Designing an antibody Fv against an archaeal Rieske protein

The most distinctive residue of this site is a loop isoleucine, a greasy side chain on a surface rich in acidic groups. It belongs to an archaeal Rieske (2Fe-2S) protein, and the binder is an antibody Fv. All structures and binding effects here come from computation, with nothing measured.

Target: MPFVKIGKTSDVQNRKGRLFIVNGNRVAVFNVNGEFFAIDSRCPHHGIDLAGGYLNGKIVTCPGHGWEFDLETGENVILPVSVRKYNIKSEGGNLLLEI

Starting Fv: VH: EVKLLESGGGLVKPGGSLKLSCTASGIIVSNSRISWVRQIPEKRLEWVASISGKNTTKYPDSVAGRFTISRDNVRNILYLQMSSLRSEDTALYYCARGRYFSYWGQGTLVTVSS VL: DIVMTQAAFSNPVTLGTSASISCRSTKSLLRENGINYLYWYLQKPGQSPQLLIYQASNRLSGVPNRFSSSGSGTDFTLRISRVEAEDVGVYYCAQGYESPLTFGGGTKLEIK

This is the structural model for those sequences.
């Protein structure tokens, strides 16, 4: 699958997430100390936007019901559910998403 | 349904080596964080190794440099290579899913004795 | 490392009555997101541990509603209403606030 430029690294503040719409997909992109992660933004419980969730290291907490997801895998840290994980990289100040 | 089954335990002399296996179904080990946790008989549980979906491995000081966690993504098997074994490593060894050990295998017994 | 402390034995209880198991940590397990990173496990005789309660208050699917957890910060209590014979075993608390995850020493539930 090709990498698509979705924005700049400066668009996502350290220890924060931001929503991007890429080819009709809602993608939450997180900046964890200069390393970037991308997952489906929709929390499986009620579709709440994970981009606004709370970060602790590489774990995001859904602001709705407190479900937590591992940014490296897309897996819920307790329950047998997952969100889609996307490959993302930074090159020359640009964010590139494989989609 | 997640299923984890450990094997490879046994009796080994101090200073020896042993390789444990955890066969998984219902999860794909290449995409999951999986850990080894041990239980000294009638004593506490202790985390001893984890591997992330991005192959980051972590160990507590008690086993660092002696234990190595790895996986075979083709066979969907997690391993724990143990070296320089000591009597205090005698324990029941479990593999467990996730950061908070939401699923556990049955365990395999490792006995380190002269 | 955060030390988790439990008494080795519960007060013995009569079947059908309530039991309480305490857990204390050396550091607050409450993060700014309002979540306490405390986990309860049960190890029944001859079995591996099983997760019962995550984030101090949430029962895992299949765990009876007679199990509940209360507390915040450093002091937590697991309560079992209407204790049944199948509830016998060792209950462990563990903290997931920081690495490494650490377990309490376990509390054995005793029935009169």
């Amino acid at each position: 699958m090709p990498f698509v430029k979705i924005g700049k690294t400066s668009d996502v503040q350290n220890r924060k997430g931001r929503l991007f719409i890429v080819n009709g997909n809602r993608v939450a992109v997180f900046n964890v100390n200069g390393e970037f992660f991308a997952i489906d933004s929709r929390c499986p419980h009620h579709g709440i936007d994970l981009a606004g969730g709370y970060l602790n290291g590489k774990i995001v907490t859904c602001p709705g019901h407190g479900w937590e997801f591992d940014l490296e895998t897309g897996e819920n840290v307790i329950l047998p559910v997952s969100v889609r994980k996307y490959n993302i990289k930074s090159e020359g100040g640009n964010l590139l998403l494989e989609i | 349904e997640v299923k984890l089954l450990e094997s490879g335990g046994g009796l080994v002399k101090p200073g020896g080596s042993l390789k444990l296996s955890c066969t998984a179904s219902g999860i794909i080990v290449s995409n999951s964080r999986i850990s080894w946790v041990r239980q000294i008989p009638e004593k506490r549980l202790e985390w001893v190794a984890s591997i992330s979906g991005k192959n980051t491995t972590k160990y507590p000081d008690s086993v660092a440099g002696r234990f190595t966690i790895s996986r075979d993504n083709v066979r969907n098997i997690l391993y724990l290579q143990m070296s320089s074994l000591r009597s205090e490593d005698t324990a029941l060894y479990y593999c467990a899913r996730g950061r908070y050990f939401s699923y556990w295998g049955q365990g395999t017994l490792v006995t380190v004795s002269s | 490392d955060i030390v988790m402390t439990q008494a080795a034995f519960s007060n013995p209880v009569t079947l059908g009555t309530s039991a309480s198991i305490s857990c204390r940590s050396t550091k607050s397990l409450l993060r700014e997101n309002g979540i306490n990173y405390l986990y309860w496990y049960l190890q029944k005789p001859g079995q591996s541990p099983q997760l019962l309660i995550y984030q101090a208050s949430n029962r895992l699917s299949g765990v009876p509603n007679r199990f509940s957890s209360s507390g915040s910060g450093t002091d937590f209590t697991l309560r079992i209403s209407r204790v049944e014979a199948e509830d016998v075993g060792v209950y462990y608390c563990a903290q997931g606030y920081e690495s490494p995850l650490t377990f309490g020493g376990g509390t054995k539930l005793e029935i009169k």

Numbering runs sequentially along each chain. Binder residues are marked heavy or light, and unmarked residues are the target's. Initially, that isoleucine, Ile78, is surrounded by heavy Tyr100 and Ser102 and light Tyr39, Leu51 and Tyr54, while Glu68, Asp70, Glu72 and Glu75 meet polar partners. Each step is compared with the reference, meaning the best design so far.

Step 1. With light p.Leu60Phe in CDR-L2, predicted affinity rises, and this becomes the reference. The leucine only grazes Ile78, whereas the ring packs against it, and heavy Tyr103 gains contact with Pro80. Heavy Arg33 loses its salt bridges to Asp70 and Glu72, so better hydrophobic coverage seems to outweigh those charge pairs.

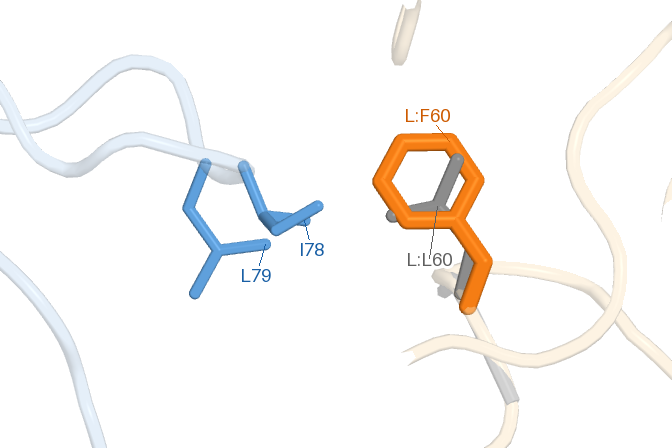
Light p.Leu60Phe beside Ile78 and Leu79, with the old side chain gray, the new one orange and target residues blue. Dashes in these pictures mark polar contacts in a single prediction; the text goes by what most predictions agree on, which may be fewer bonds.

Step 2. Heavy p.Ser52Ile with light p.Asn33Asp is strongly disfavored by the calculation. No reliable pose emerges. In the reference, heavy Ser52 brushes Glu72, and light Asn33 packs on target Tyr54 and hydrogen-bonds to Thr61. Either a greasy group or an extra negative charge could suit this acidic surface badly.

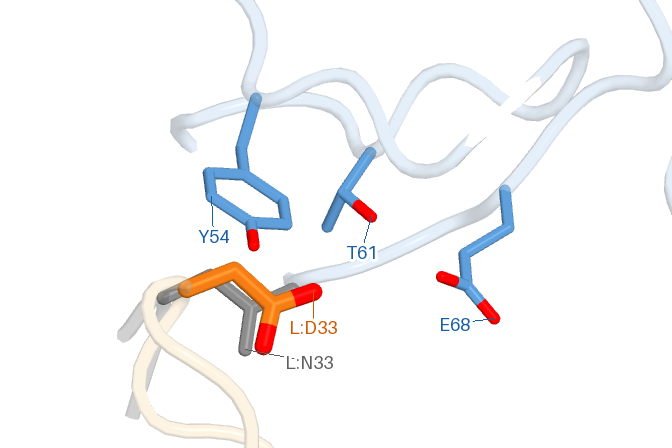
Light p.Asn33Asp overlaid on the reference pose, with target Tyr54, Thr61 and Glu68.

Step 3. Light p.Tyr37Phe in CDR-L1 makes a far poorer predicted binder. The tyrosine packs on Glu68 and hydrogen-bonds to it, while the variant cannot be placed with confidence. Only the hydroxyl is removed, which suggests that this carboxylate needs its hydrogen-bond donor.

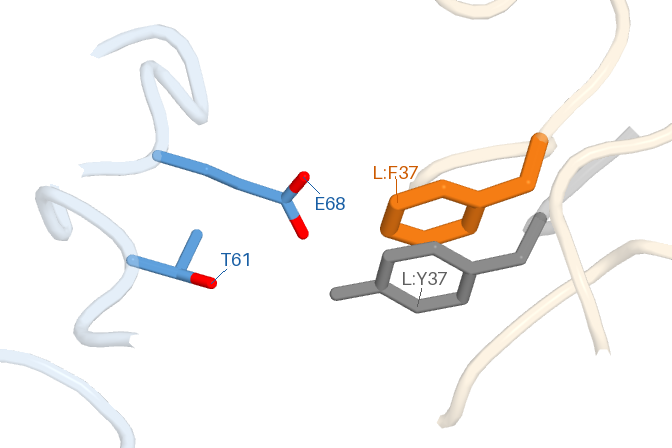
Light p.Tyr37Phe with Thr61 and Glu68.

Step 4. Under heavy p.Asn31Ser and light p.Phe60Leu, the modelled interface deteriorates. Heavy position 31 skims Thr73 and Glu75 either way. Restoring the leucine loosens contact with Ile78 and removes heavy Tyr103 from Pro80, although the heavy Arg33 salt bridges return and light Tyr39 packs on Ile78. This largely mirrors step 1, making the reversion the likelier cause.

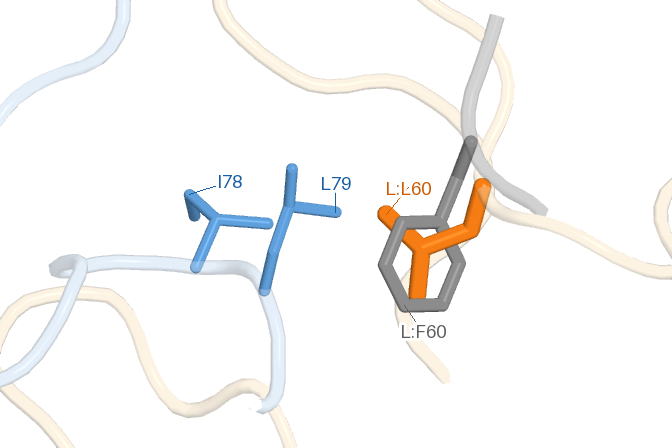
Light p.Phe60Leu with Ile78 and Leu79.

Step 5. Heavy p.Ser32Pro plus heavy p.Asn55Gly is predicted to be highly beneficial, and both enter the reference. Proline gives up the serine's hydrogen bond to Glu75, and heavy position 55 has no steady contact before or after. The gains lie nearby: heavy Val29 packs on Thr73 and Glu75, and the heavy Gly53 backbone hydrogen-bonds to Glu72. Stiff proline and flexible glycine may reshape CDR-H1 and CDR-H2, though their contributions cannot be separated.

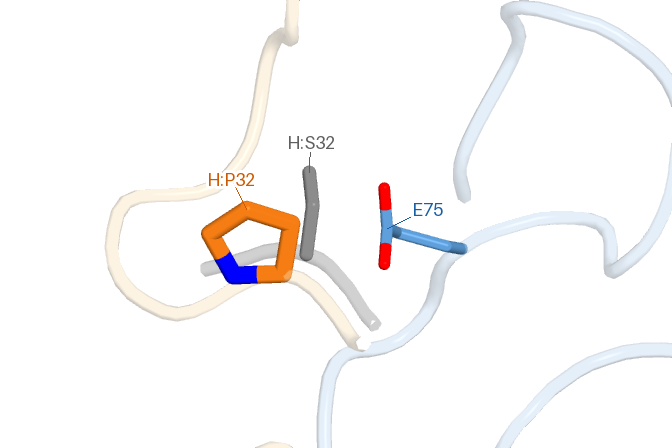
Heavy p.Ser32Pro beside Glu75.

Step 6. Combining heavy p.Ile28Gly and light p.Tyr37Leu, predicted affinity falls steeply. The model finds no convincing pose. Glycine lacks the side chain that packs on Val81, and leucine cannot hydrogen-bond to Glu68. Given step 3, the latter could be enough.

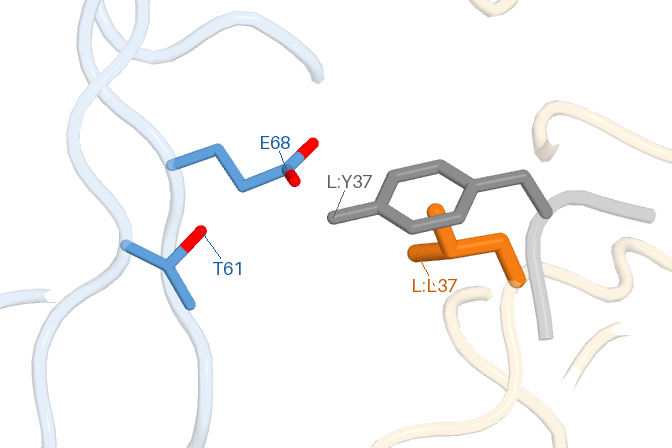
Light p.Tyr37Leu with Thr61 and Glu68.

Step 7. Light p.Phe60Ser is predicted to be deleterious. The ring lies against Ile78 and Leu79 in this reference, while serine keeps no steady contact, and light Tyr39 also slips off Ile78. A large nonpolar side chain appears to suit this patch.

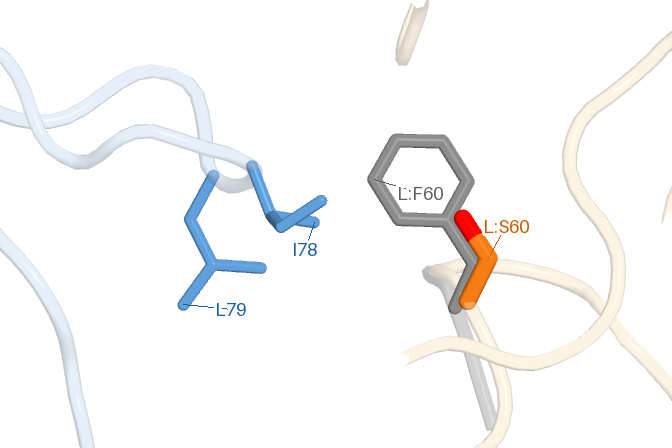
Light p.Phe60Ser with Ile78 and Leu79.

Step 8. Heavy p.Ile28Val with heavy p.Arg33Gly gives a much poorer predicted binder. Its pose is uncertain. Heavy Ile28 packs on Val81 in the reference, but heavy Arg33 hardly reaches Asp70 and Glu75, so these modest contacts do not explain the size of the drop. Glycine may loosen CDR-H1.

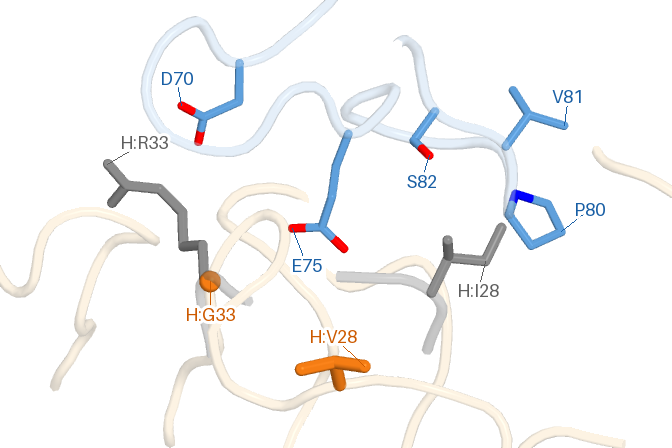
Heavy p.Ile28Val and p.Arg33Gly overlaid on the reference pose, with Asp70, Glu75, Pro80, Val81 and Ser82.

Step 9. After heavy p.Val29His, the modelled interface deteriorates sharply. Valine rests on Thr73 and Glu75, whereas histidine packs on Val81 and Ser82 and hydrogen-bonds to the latter. Meanwhile, heavy Ser52 and Gly53 lose their hydrogen bonds to Glu72, and heavy Lys54 its salt bridge to Glu35. The larger ring seems to find new partners at the expense of CDR-H2.

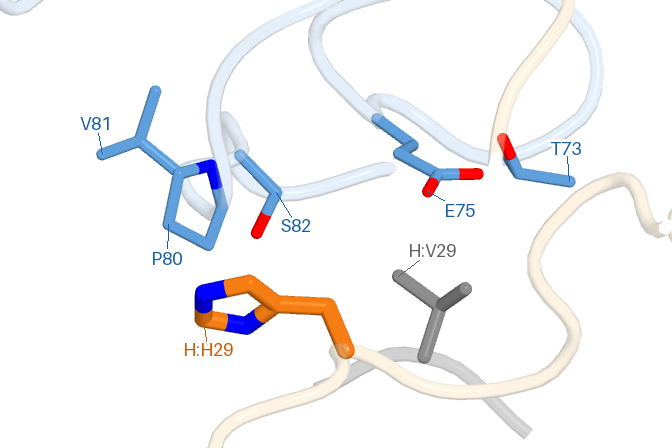
Heavy p.Val29His with Thr73, Glu75, Pro80, Val81 and Ser82.

Step 10. The calculation heavily disfavors heavy p.Gly53His together with light p.Arg31Asn. No dependable complex results. Light Arg31 only brushes target Tyr54 and Asn56, while heavy Gly53 brings its backbone up to Glu72. Crowding that close approach is a plausible cause, though neither edit is tested alone.

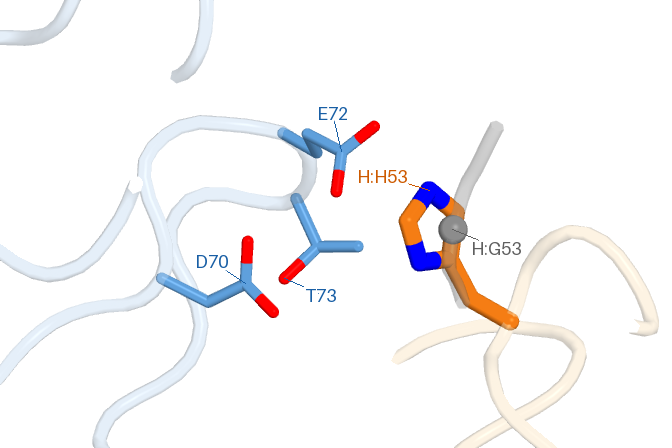
Heavy p.Gly53His with Asp70, Glu72 and Thr73.

Step 11. Light p.Arg31Pro and light p.Tyr37Arg are predicted to be severely deleterious as a pair. Proline loses the faint contact with target Tyr54 and Asn56, and the new arginine trades tyrosine's packing and hydrogen bond for a salt bridge with Glu68. Across the interface, heavy Val29 leaves Thr73, and heavy Ser52 and Gly53 release Glu72. Matching the charge apparently cannot compensate for the disturbed fit.

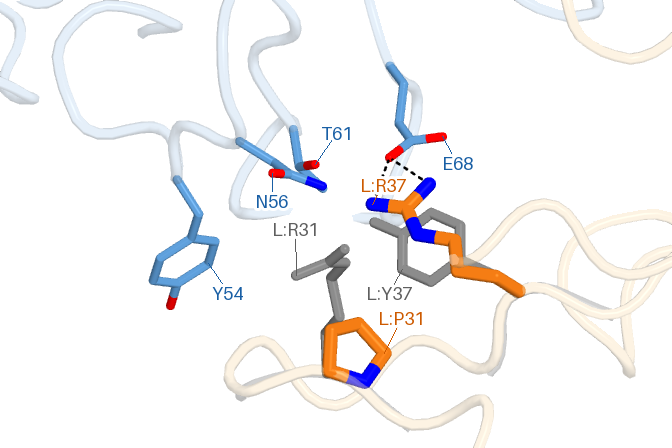
Light p.Tyr37Arg and p.Arg31Pro with target Tyr54, Asn56, Thr61 and Glu68.

Step 12. Predicted affinity falls a long way with light p.Tyr54Gly. This framework tyrosine packs on Ile78, and without it the model settles on no trustworthy pose. The ring probably forms one wall of the pocket around Ile78 and may also support neighboring loops.

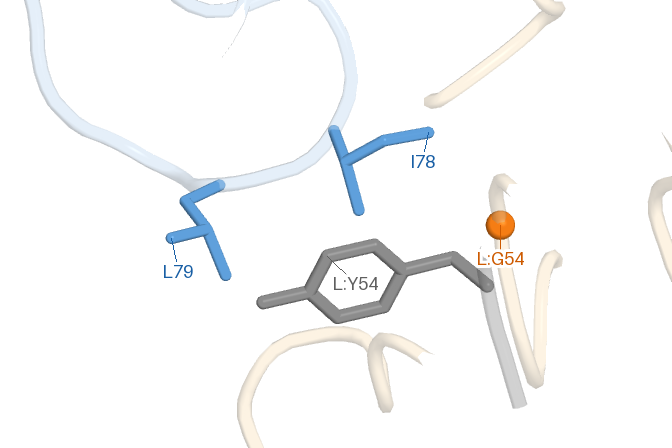
Light p.Tyr54Gly with Ile78 and Leu79.

Step 13. Heavy p.Pro32Asn with light p.Ser61Arg yields a poorer predicted binder. Both new side chains make closer contact, asparagine with Glu75 and arginine with Leu79. However, heavy Val29 comes off Thr73 and Glu75, and heavy Ser52 loses its hydrogen bond to Glu72. That fits a role for proline in positioning CDR-H1, without isolating it.

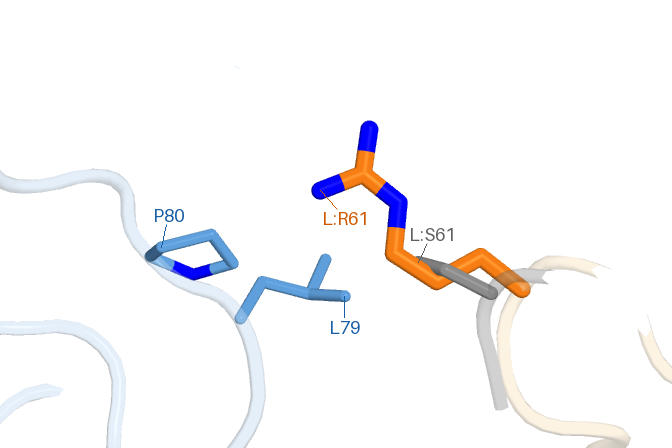
Light p.Ser61Arg with Leu79 and Pro80.

Step 14. Light p.Tyr37His is disfavored by the calculation. Histidine scarcely reaches Glu68, which tyrosine both packs on and hydrogen-bonds to. Light Asn33 also loses its bond to Thr61, and light Tyr39 its packing on Ile78. A polar ring seems insufficient without tyrosine's reach.

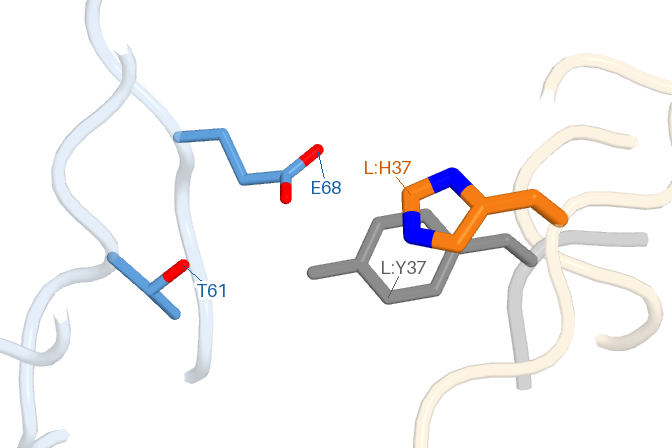
Light p.Tyr37His with Thr61 and Glu68.

Step 15. With heavy p.Val29Tyr and heavy p.Arg33Asn, the modelled interface deteriorates greatly. Tyrosine leaves Thr73, spreads over Glu75, Pro80, Val81 and Ser82, and hydrogen-bonds to the Pro80 backbone. Asparagine makes no steady contact, and heavy Arg99 gains a salt bridge to Asp70. Yet heavy Gly53 and Lys54 lose their backbone bonds to Glu72, and the lysine leaves Phe37. As in step 9, bulk here appears to dislodge CDR-H2.

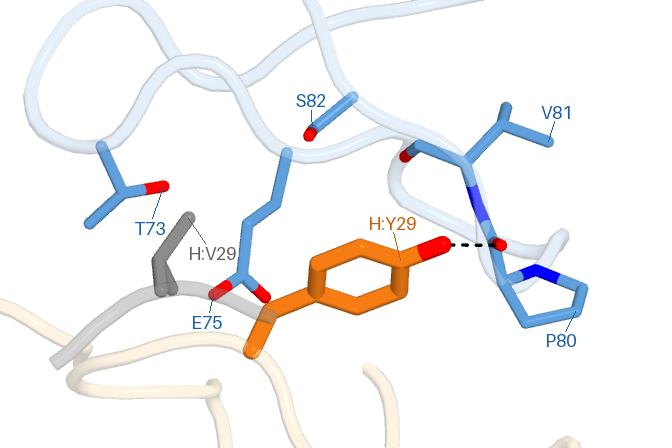
Heavy p.Val29Tyr with Thr73, Glu75, Pro80, Val81 and Ser82.

Step 16. Heavy p.Arg33Tyr plus light p.Ile35Leu is favored by the calculation and becomes the reference. Where arginine merely skirts Asp70 and Glu75, heavy Tyr33 hydrogen-bonds to Glu75 through its backbone. Heavy Arg99 gains the Asp70 salt bridge, perhaps because a competing positive charge is gone. Light position 35 stays in loose contact with Thr61 and Gly66 and now brushes Glu68. The heavy edit shows the clearer changes, but either could contribute.

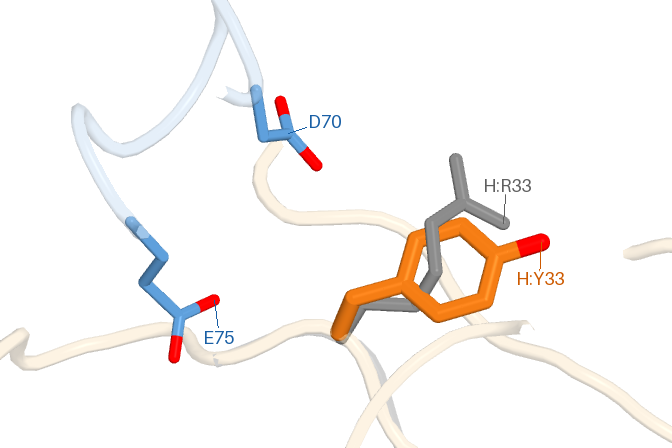
Heavy p.Arg33Tyr with Asp70 and Glu75.

Step 17. On adding heavy p.Lys54Tyr and heavy p.Arg97Trp, predicted affinity falls drastically. Tyrosine contacts Glu72 and hydrogen-bonds to Lys85, but the lysine's Glu35 salt bridge, Phe37 packing and backbone bond to Glu72 disappear. Heavy Arg97, in CDR-H3, pairs with Glu75 and hydrogen-bonds to the backbone of Asn76, Ile78 and Leu79, while tryptophan only packs on Ile78, Leu79 and Pro80. Heavy Val29, Tyr33 and Ser102 lose contacts too. Aromatic bulk seems a poor substitute for this polar network.

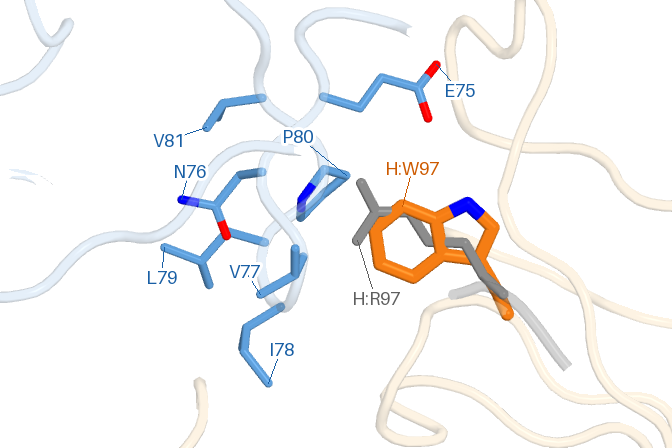
Heavy p.Arg97Trp with Glu75, Asn76, Val77, Ile78, Leu79, Pro80 and Val81.

The best design is the one from step 16, a far better predicted binder than the start, with a confidently modelled interface. It carries heavy p.Ser32Pro, p.Arg33Tyr and p.Asn55Gly, and light p.Ile35Leu and p.Leu60Phe.

Final Fv: VH: EVKLLESGGGLVKPGGSLKLSCTASGIIVSNPYISWVRQIPEKRLEWVASISGKGTTKYPDSVAGRFTISRDNVRNILYLQMSSLRSEDTALYYCARGRYFSYWGQGTLVTVSS VL: DIVMTQAAFSNPVTLGTSASISCRSTKSLLRENGLNYLYWYLQKPGQSPQLLIYQASNRFSGVPNRFSSSGSGTDFTLRISRVEAEDVGVYYCAQGYESPLTFGGGTKLEIK

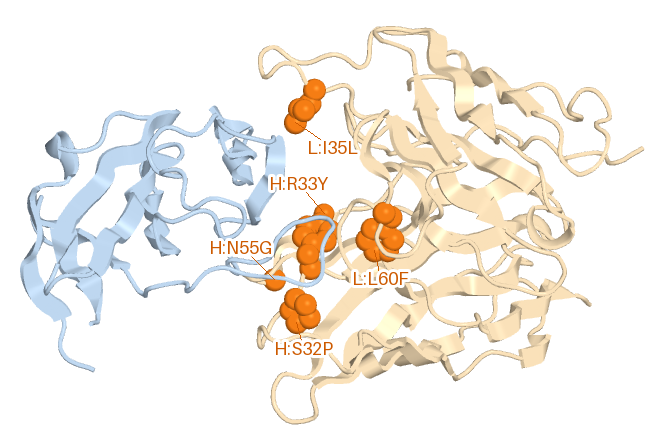
The final complex, with the target pale blue, the binder pale orange and side chains that differ from the start as orange spheres.

For this target, the predictions favor an aromatic enclosure around Ile78, notably light Tyr54 and Phe60, alongside heavy Tyr100. At Glu68 they favor light Tyr37, whose hydroxyl and reach no tested replacement matches. The best model also uses positive side chains in specific places: heavy Arg97 at Glu75 and the adjoining backbone, heavy Arg99 at Asp70, and heavy Lys54 at Glu35. Near Glu72 and Thr73, compact heavy Val29 and Gly53 are preferred, in loops that also carry heavy Pro32, Tyr33 and Gly55.

The calculations argue against shrinking the rings around Ile78, putting bulk at heavy position 29, or accepting a new salt bridge or extra packing that costs CDR-H2 its hold on Glu72.